# Fitting a minibinder to a bacterial monooxygenase

The target was a bacterial protein annotated as an antibiotic biosynthesis monooxygenase. The site on it combined several β-strands, a helical stretch beside them, and a proline-containing loop. Its partner was a helical minibinder of 68 residues.

Target sequence: MPVVVTAIFHPVEGKKDQLIEALQETMPAVHEEEGCLLYAIHDAQDGTVTMIEKWSSAEALDAHSKGSAVEALGKAVGPFISQPTTVTTMTPIAAGHAERGLL

Starting binder: MSEADRDLAAYMEEYFQPGMDPYSGRYFVLFVVDKTVERNPEAAGMSVEDLIERAEAFLEEARRRAAQ

The predicted pose of the binder on its target:
């Protein structure tokens, strides 16, 4: 059962570009983790940077949460975030055609 | 209690949210450790792994209290 995650990073004022760069540098290691189906950052209009994630299973997400790639990412972004990353884990709800109703 | 432990506990108390997603703990711990290292010279000289372990212990305690 796939799991979807949003992780909202809150940049320190004036350091959003450095936050984005740190994420770009550390994301490839996450992409190599088993069960990573999507791990992508987005420049949100409210000034935050939102990671949208899809994992093949809850077990894959759990392994990711305990792994070295997310530890490296967290260490790299730390200087550039002003408050804890807002993380929400979600289960997909199918609607309509899969290509438009599922991540 | 060390100055590092004091700062870790203080950040935990300030930022912990009872409804925080179970998988968010890793991001939260790394955030708390980073802010502690940034602010506290003693912490900056400590093993990151030790700081993570200490921060995880504070998070576990906070979760237990929130569950009551």
């Amino acid at each position: 059962m796939p799991v979807v995650v949003t992780a909202i990073f809150h940049p320190v004022e004036g350091k959003k570009d450095q936050l984005i760069e740190a994420l770009q540098e550390t994301m490839p290691a996450v992409h190599e983790e088993e069960g990573c189906l999507l791990y992508a950052i987005h420049d949100a209009q409210d000034g935050t940077v939102t990671m949208i994630e899809k994992w093949s299973s809850a077990e894959a997400l759990d392994a990711h949460s305990k792994g070295s790639a997310v530890e490296a990412l967290g260490k790299a972004v730390g200087p550039f975030i002003s408050q804890p990353t807002t993380v929400t884990t979600m289960t997909p709800i199918a609607a309509g055609h899969a290509e438009r109703g599922l991540l | 209690m060390s100055e590092a432990d004091r700062d870790l506990a203080a950040y935990m108390e300030e930022y912990f949210q009872p409804g925080m997603d179970p998988y968010s703990g890793r991001y939260f711990v790394l955030f708390v450790v980073d802010k502690t290292v940034e602010r506290n010279p003693e912490a900056a000289g400590m093993s990151v792994e030790d700081l993570i372990e200490r921060a995880e212990a504070f998070l576990e305690e906070a979760r237990r209290r929130a569950a009551q």

Every structure and outcome here was computed, and would take experiments to confirm. Each mutant was built from and compared with the template, meaning the best design up to that point.

## The target's loop around Pro84

Phe31, on binder helix 2, lay against the target loop formed by Ile81, Ser82, Gln83 and Pro84. The mutant Phe31→Tyr ranked lower than the starting design, and it could not be placed reliably on the target. Tyrosine adds only a hydroxyl, so the loop may have offered that group too little room or no hydrogen-bond partner.

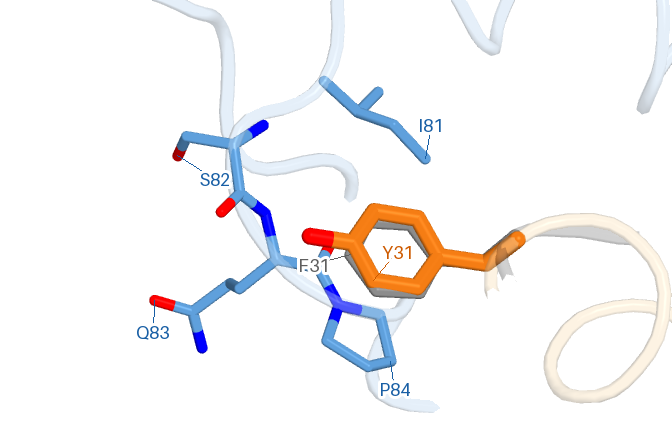
Phe31→Tyr beside target Ile81 to Pro84, with the old side chain in gray, the new one in orange and target residues in blue. These views use one predicted model apiece and draw its polar contacts as dashes; the description keeps to bonds found in a majority of the models.

Asp21→Tyr/Phe31→Ile changed the same ring along with a binder loop residue that hydrogen-bonded to target Thr89. The calculation strongly disfavored the pair and gave no dependable binding mode. A short, branched isoleucine may cover the target loop poorly, though the bulky tyrosine could also have been responsible.

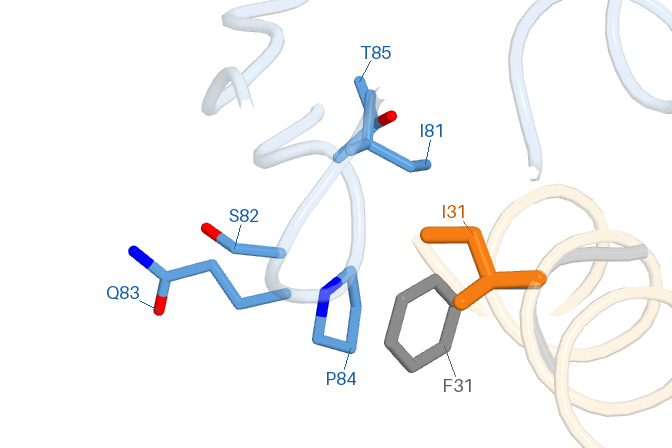
Phe31→Ile, overlaid on the template's pose, with target Ile81 to Thr85.

In Phe31→Met/Glu49→Asp, the ring against the loop became a flexible chain, and an acidic binder residue near target Glu71 was shortened. This mutant ranked far worse. Its position on the target was uncertain, and the two effects could not be separated. Methionine is hydrophobic, but it lacks the flat face that probably suited the loop.

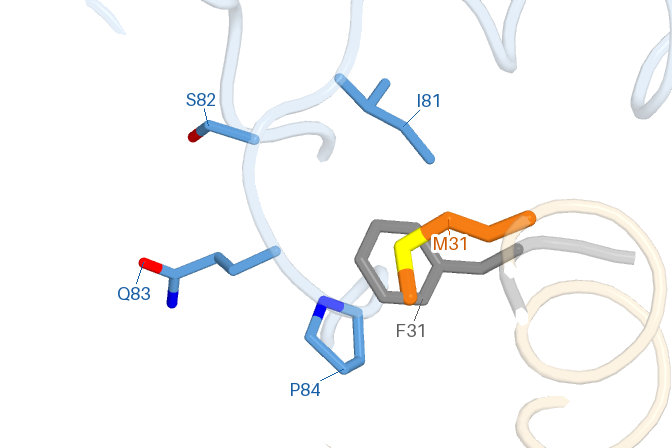
Phe31→Met next to target Ile81, Ser82, Gln83 and Pro84.

## The strands and the neighboring helices

Asp21→Ser/Ser24→Ala altered two binder residues facing a target strand, where Asp21 had its hydrogen bond to Thr89 and Ser24 just grazed Val87. The mutant ranked far higher and became the template. Ala24 now rested on Val87, Ser21 only brushed Thr89, and binder Tyr27 gained a contact with target Leu73. Alanine plausibly suited both its own helix and the nonpolar valine, but neither mutation was tested alone.

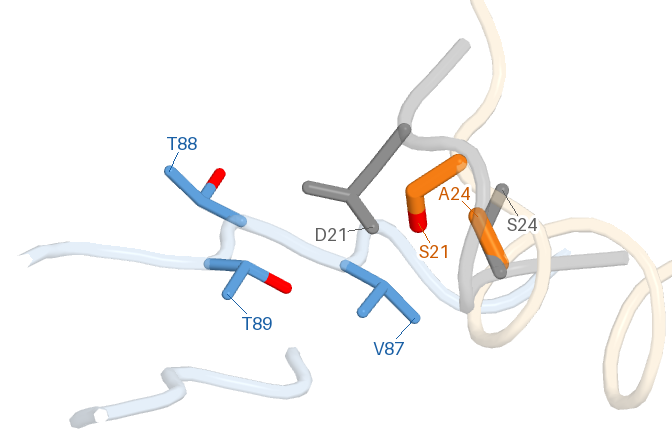
Asp21→Ser/Ser24→Ala opposite target Val87, Thr88 and Thr89.

On binder helix 4, Val48 made only glancing contact with target Lys75. Val48→Trp left the ranking about where it was, so the template stayed. The larger ring did lie against Lys75, but covering a flexible lysine apparently added little.

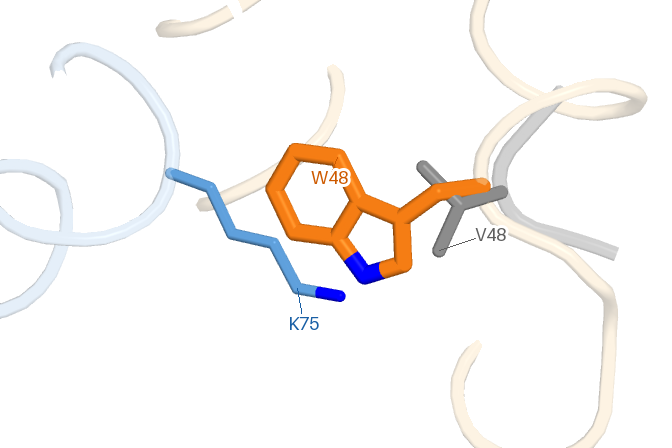
Val48→Trp beside target Lys75.

Arg26→Glu/Phe31→Tyr paired the tyrosine at the loop with a charge reversal. Binder Arg26 had leaned on target Ser65, hydrogen-bonded to its backbone and formed a salt bridge with Glu71. The mutant underperformed by a wide margin in silico, with no trustworthy placement. Tyr31 alone had cost less on the earlier template, which suggests that putting a negative charge near Glu71 added to the damage.

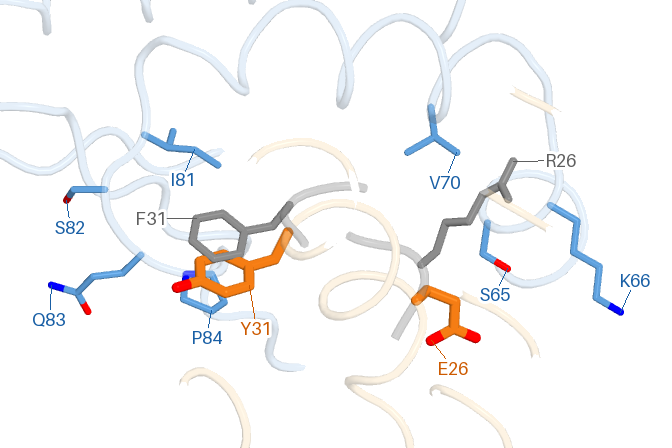
Arg26→Glu/Phe31→Tyr, overlaid on the template's pose, with target Ser65, Lys66, Val70 and Ile81 to Pro84.

Tyr27→Met/Val48→Trp combined the tryptophan near target Lys75 with a change at the center of the site. There, binder Tyr27 touched target Phe9, Val70, Leu73, Thr85 and Val87 and hydrogen-bonded to Tyr39. This mutant ranked better, and both mutations were carried forward. Met27 kept the contacts with Phe9 and Val87 without the hydrogen bond, while Trp48 lay on Lys75. Since Trp48 alone had been neutral, the gain probably came from Met27, by itself or in combination. Its sparser contacts do not explain why, though a flexible, nonpolar chain may have settled in more easily.

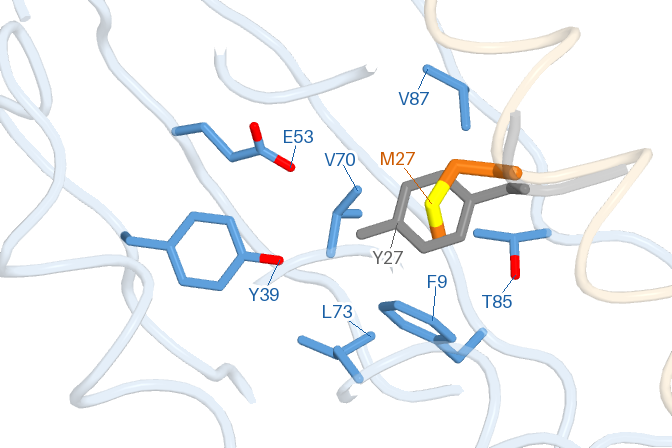
Tyr27→Met among target Phe9, Tyr39, Glu53, Val70, Leu73, Thr85 and Val87.

## The flanks of the site

Tyr15→Ser/Ser21→Leu replaced a ring on binder helix 1 that rested on target Pro84, along with the serine that skimmed Thr89. It ranked far lower, and no clear arrangement of the complex emerged. Aromatic rings often stack well on proline, so uncovering Pro84 is a plausible cause. Leucine might also have disturbed the binder's loop.

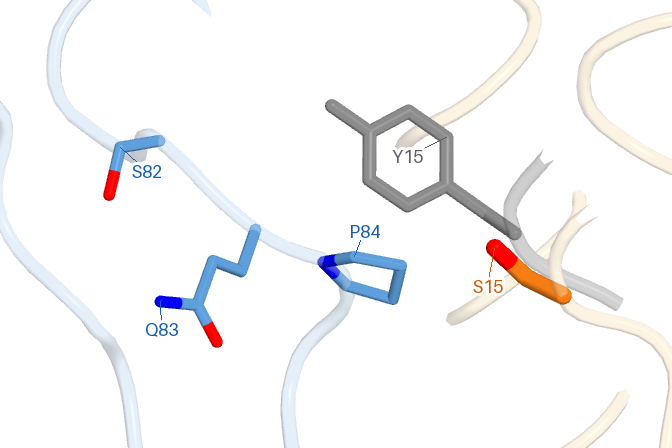
Tyr15→Ser near target Ser82, Gln83 and Pro84.

Arg26→Ser/Asp34→Tyr exchanged the arginine that engaged target Ser65 and Glu71, and an aspartate that sat against target Gly78. The combination was heavily disfavored by the calculation, which left its contacts unresolved. Serine cannot make the salt bridge, and tyrosine may have been too large for the space over Gly78. Either could account for the drop.

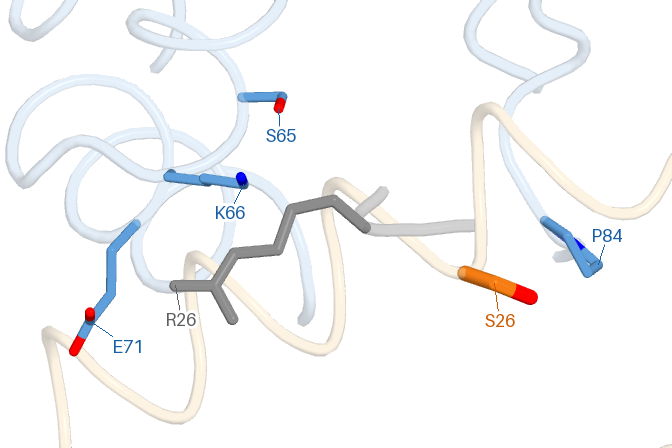
Arg26→Ser, overlaid on the template's pose, with target Ser65, Lys66, Glu71 and Pro84.

## The helical face from Glu71 to Pro79

Binder Leu30 nestled against target Glu71 and Gly74. With Leu30→Ser, the design ranked far worse. The serine scarcely reached Gly74, and binder Ile52 lost its contact with Glu71 while Trp48 picked one up. Glycine leaves a hollow on a helix surface, which leucine probably filled and serine could not.

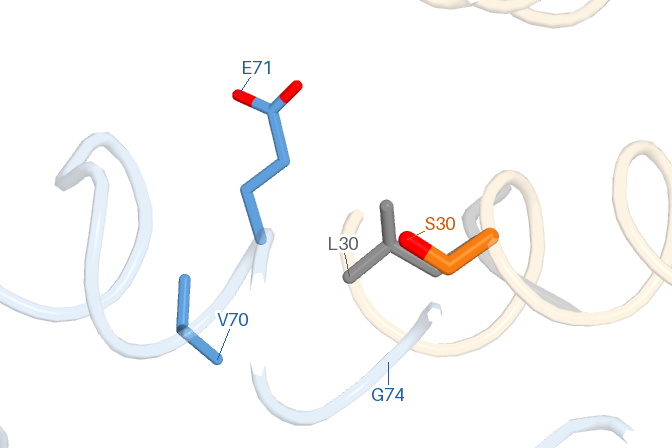
Leu30→Ser facing target Val70, Glu71 and Gly74.

Glu38→Lys reversed a charge at the rim, where the binder's glutamate lightly touched target Gly78 and Pro79. The mutant underperformed the template in silico. Lys38 retained only a faint contact with Pro79, too small a change to explain the result.

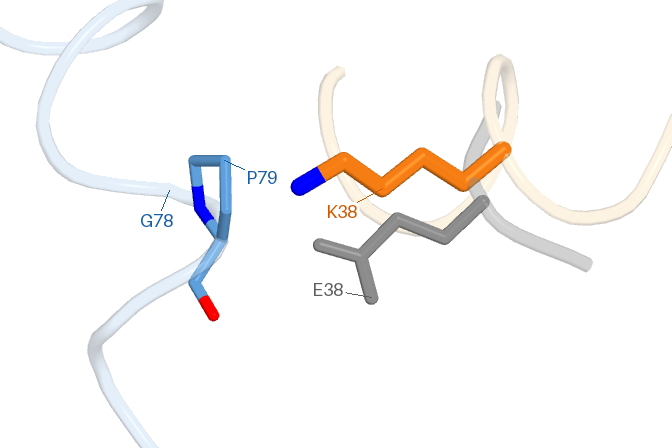
Glu38→Lys by target Gly78 and Pro79.

Asp34→Ala trimmed the binder side chain lying on target Gly78 to a methyl group. It ranked far lower, and the binder had no well-defined position. This spot may need a polar group, perhaps to interact with water or the nearby target backbone, although the aspartate had shown no hydrogen bond to the target.

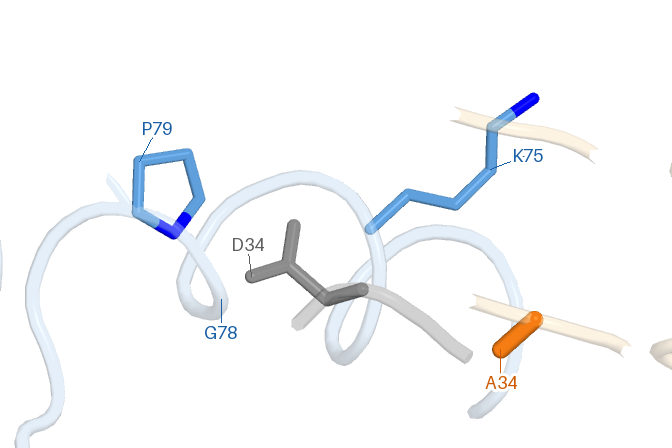
Asp34→Ala, overlaid on the template's pose, with target Lys75, Gly78 and Pro79.

Glu38→Leu put a hydrophobic residue in place of the glutamate that bordered target Gly78 and Pro79. The calculation disfavored it sharply. Leu38 made no consistent contact with the target, so it may have been left exposed to solvent. With lysine also ranking lower, the glutamate seemed to contribute something that its contacts did not reveal.

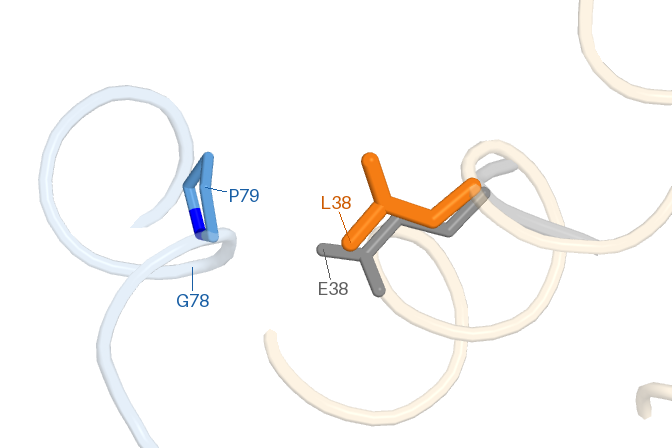
Glu38→Leu alongside target Gly78 and Pro79.

## Across strand, loop and helix

Ala24→Trp/Phe31→Gln enlarged the binder residue on target Val87 and made the one against the Ile81 to Pro84 loop polar. The mutant ranked far below the template and yielded no convincing complex. Tryptophan may have overfilled a tight space, and glutamine probably made a poor substitute for an aromatic face, but their separate costs are unknown.

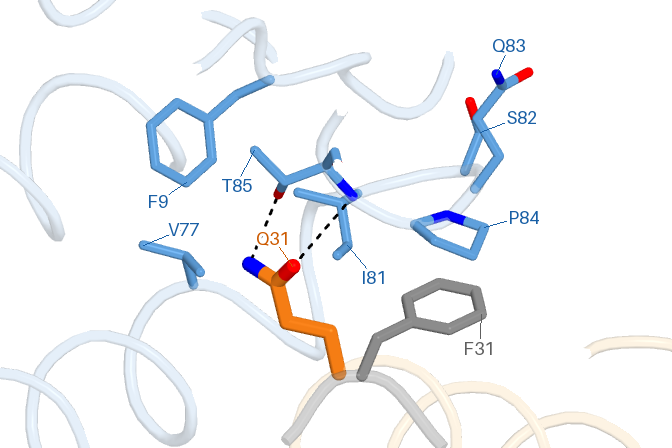
Phe31→Gln with target Phe9, Val77 and Ile81 to Thr85.

Asp34→Ser swapped the carboxylate over target Gly78 for a hydroxyl. This mutant outperformed the template in silico and replaced it. Ser34 still sat on Gly78, so no new contact accounted for the gain. Given the result with alanine, the position seemed to prefer a small polar side chain, with no need for a charge.

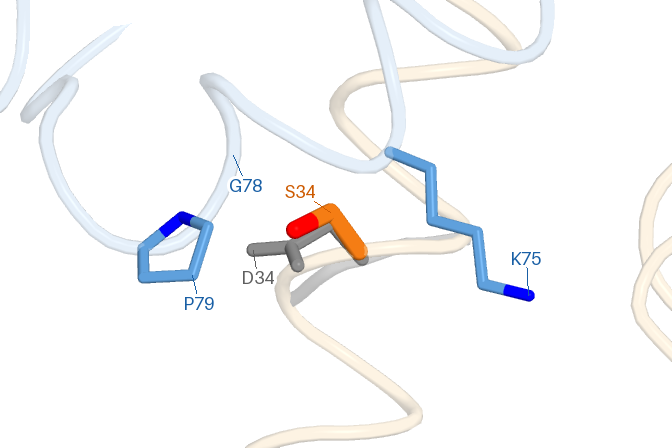
Asp34→Ser near target Lys75, Gly78 and Pro79.

Binder Glu49 lay close to the like charge of target Glu71, and Glu49→Asn made it neutral. The two designs ranked about equally, so the mutation was not kept. Asn49 made marginal contact with Glu71. Any repulsion had probably been mild, as it often is between charges surrounded by water.

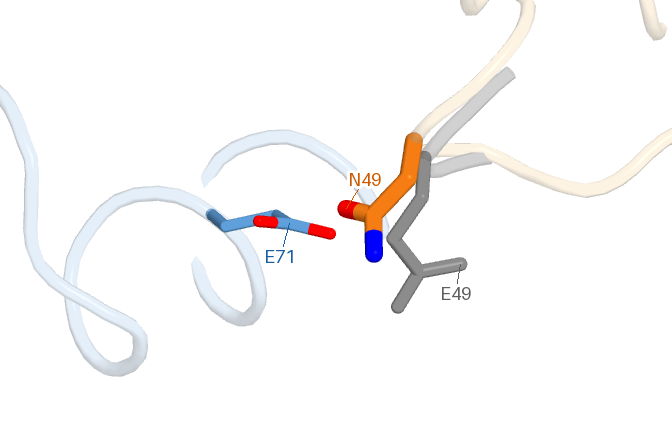
Glu49→Asn opposite target Glu71.

## The whole interface

The best design carried Asp21→Ser/Ser24→Ala/Tyr27→Met/Asp34→Ser/Val48→Trp. It ranked far better than the start, and its interface was predicted with confidence.

Final binder: MSEADRDLAAYMEEYFQPGMSPYAGRMFVLFVVSKTVERNPEAAGMSWEDLIERAEAFLEEARRRAAQ

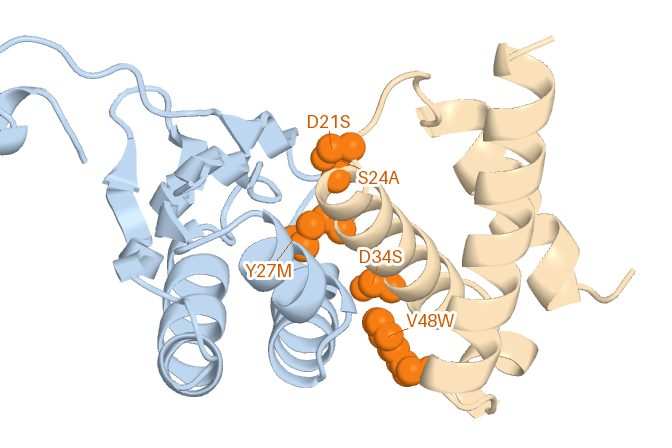
The final complex, with the target in pale blue, the binder in pale orange and the side chains that differ from the start as orange spheres.

Binder helix 2 carried most of the modelled interface. Along it, the predictions favored phenylalanine at 31 against the target's Pro84 loop, leucine at 30 over Gly74, and a small polar serine at 34 on Gly78. Paired mutations gave less direct support for a small nonpolar residue at 24 on Val87, methionine at 27 against Phe9, and arginine at 26 bridging to Glu71. The same caution applied outside that helix to the binder's aromatic Tyr15 and small Ser21.

Several binder contacts went untested. Tyr23 hydrogen-bonded to target Glu53 and His64, Lys35 did so to the backbone of Gly78 and Ile81, Phe28 rested on Pro84, and Ile52 touched Glu71. Binder positions 48 and 49 were largely indifferent to the single changes tried.

The predictions argued against replacing Phe31, shrinking Leu30 to serine, stripping the polar group from position 34, or trading Glu38 for a positive or hydrophobic residue. They favored a helix with closely fitting nonpolar side chains at its center, small ones where the target came near, and polar ones at the rim.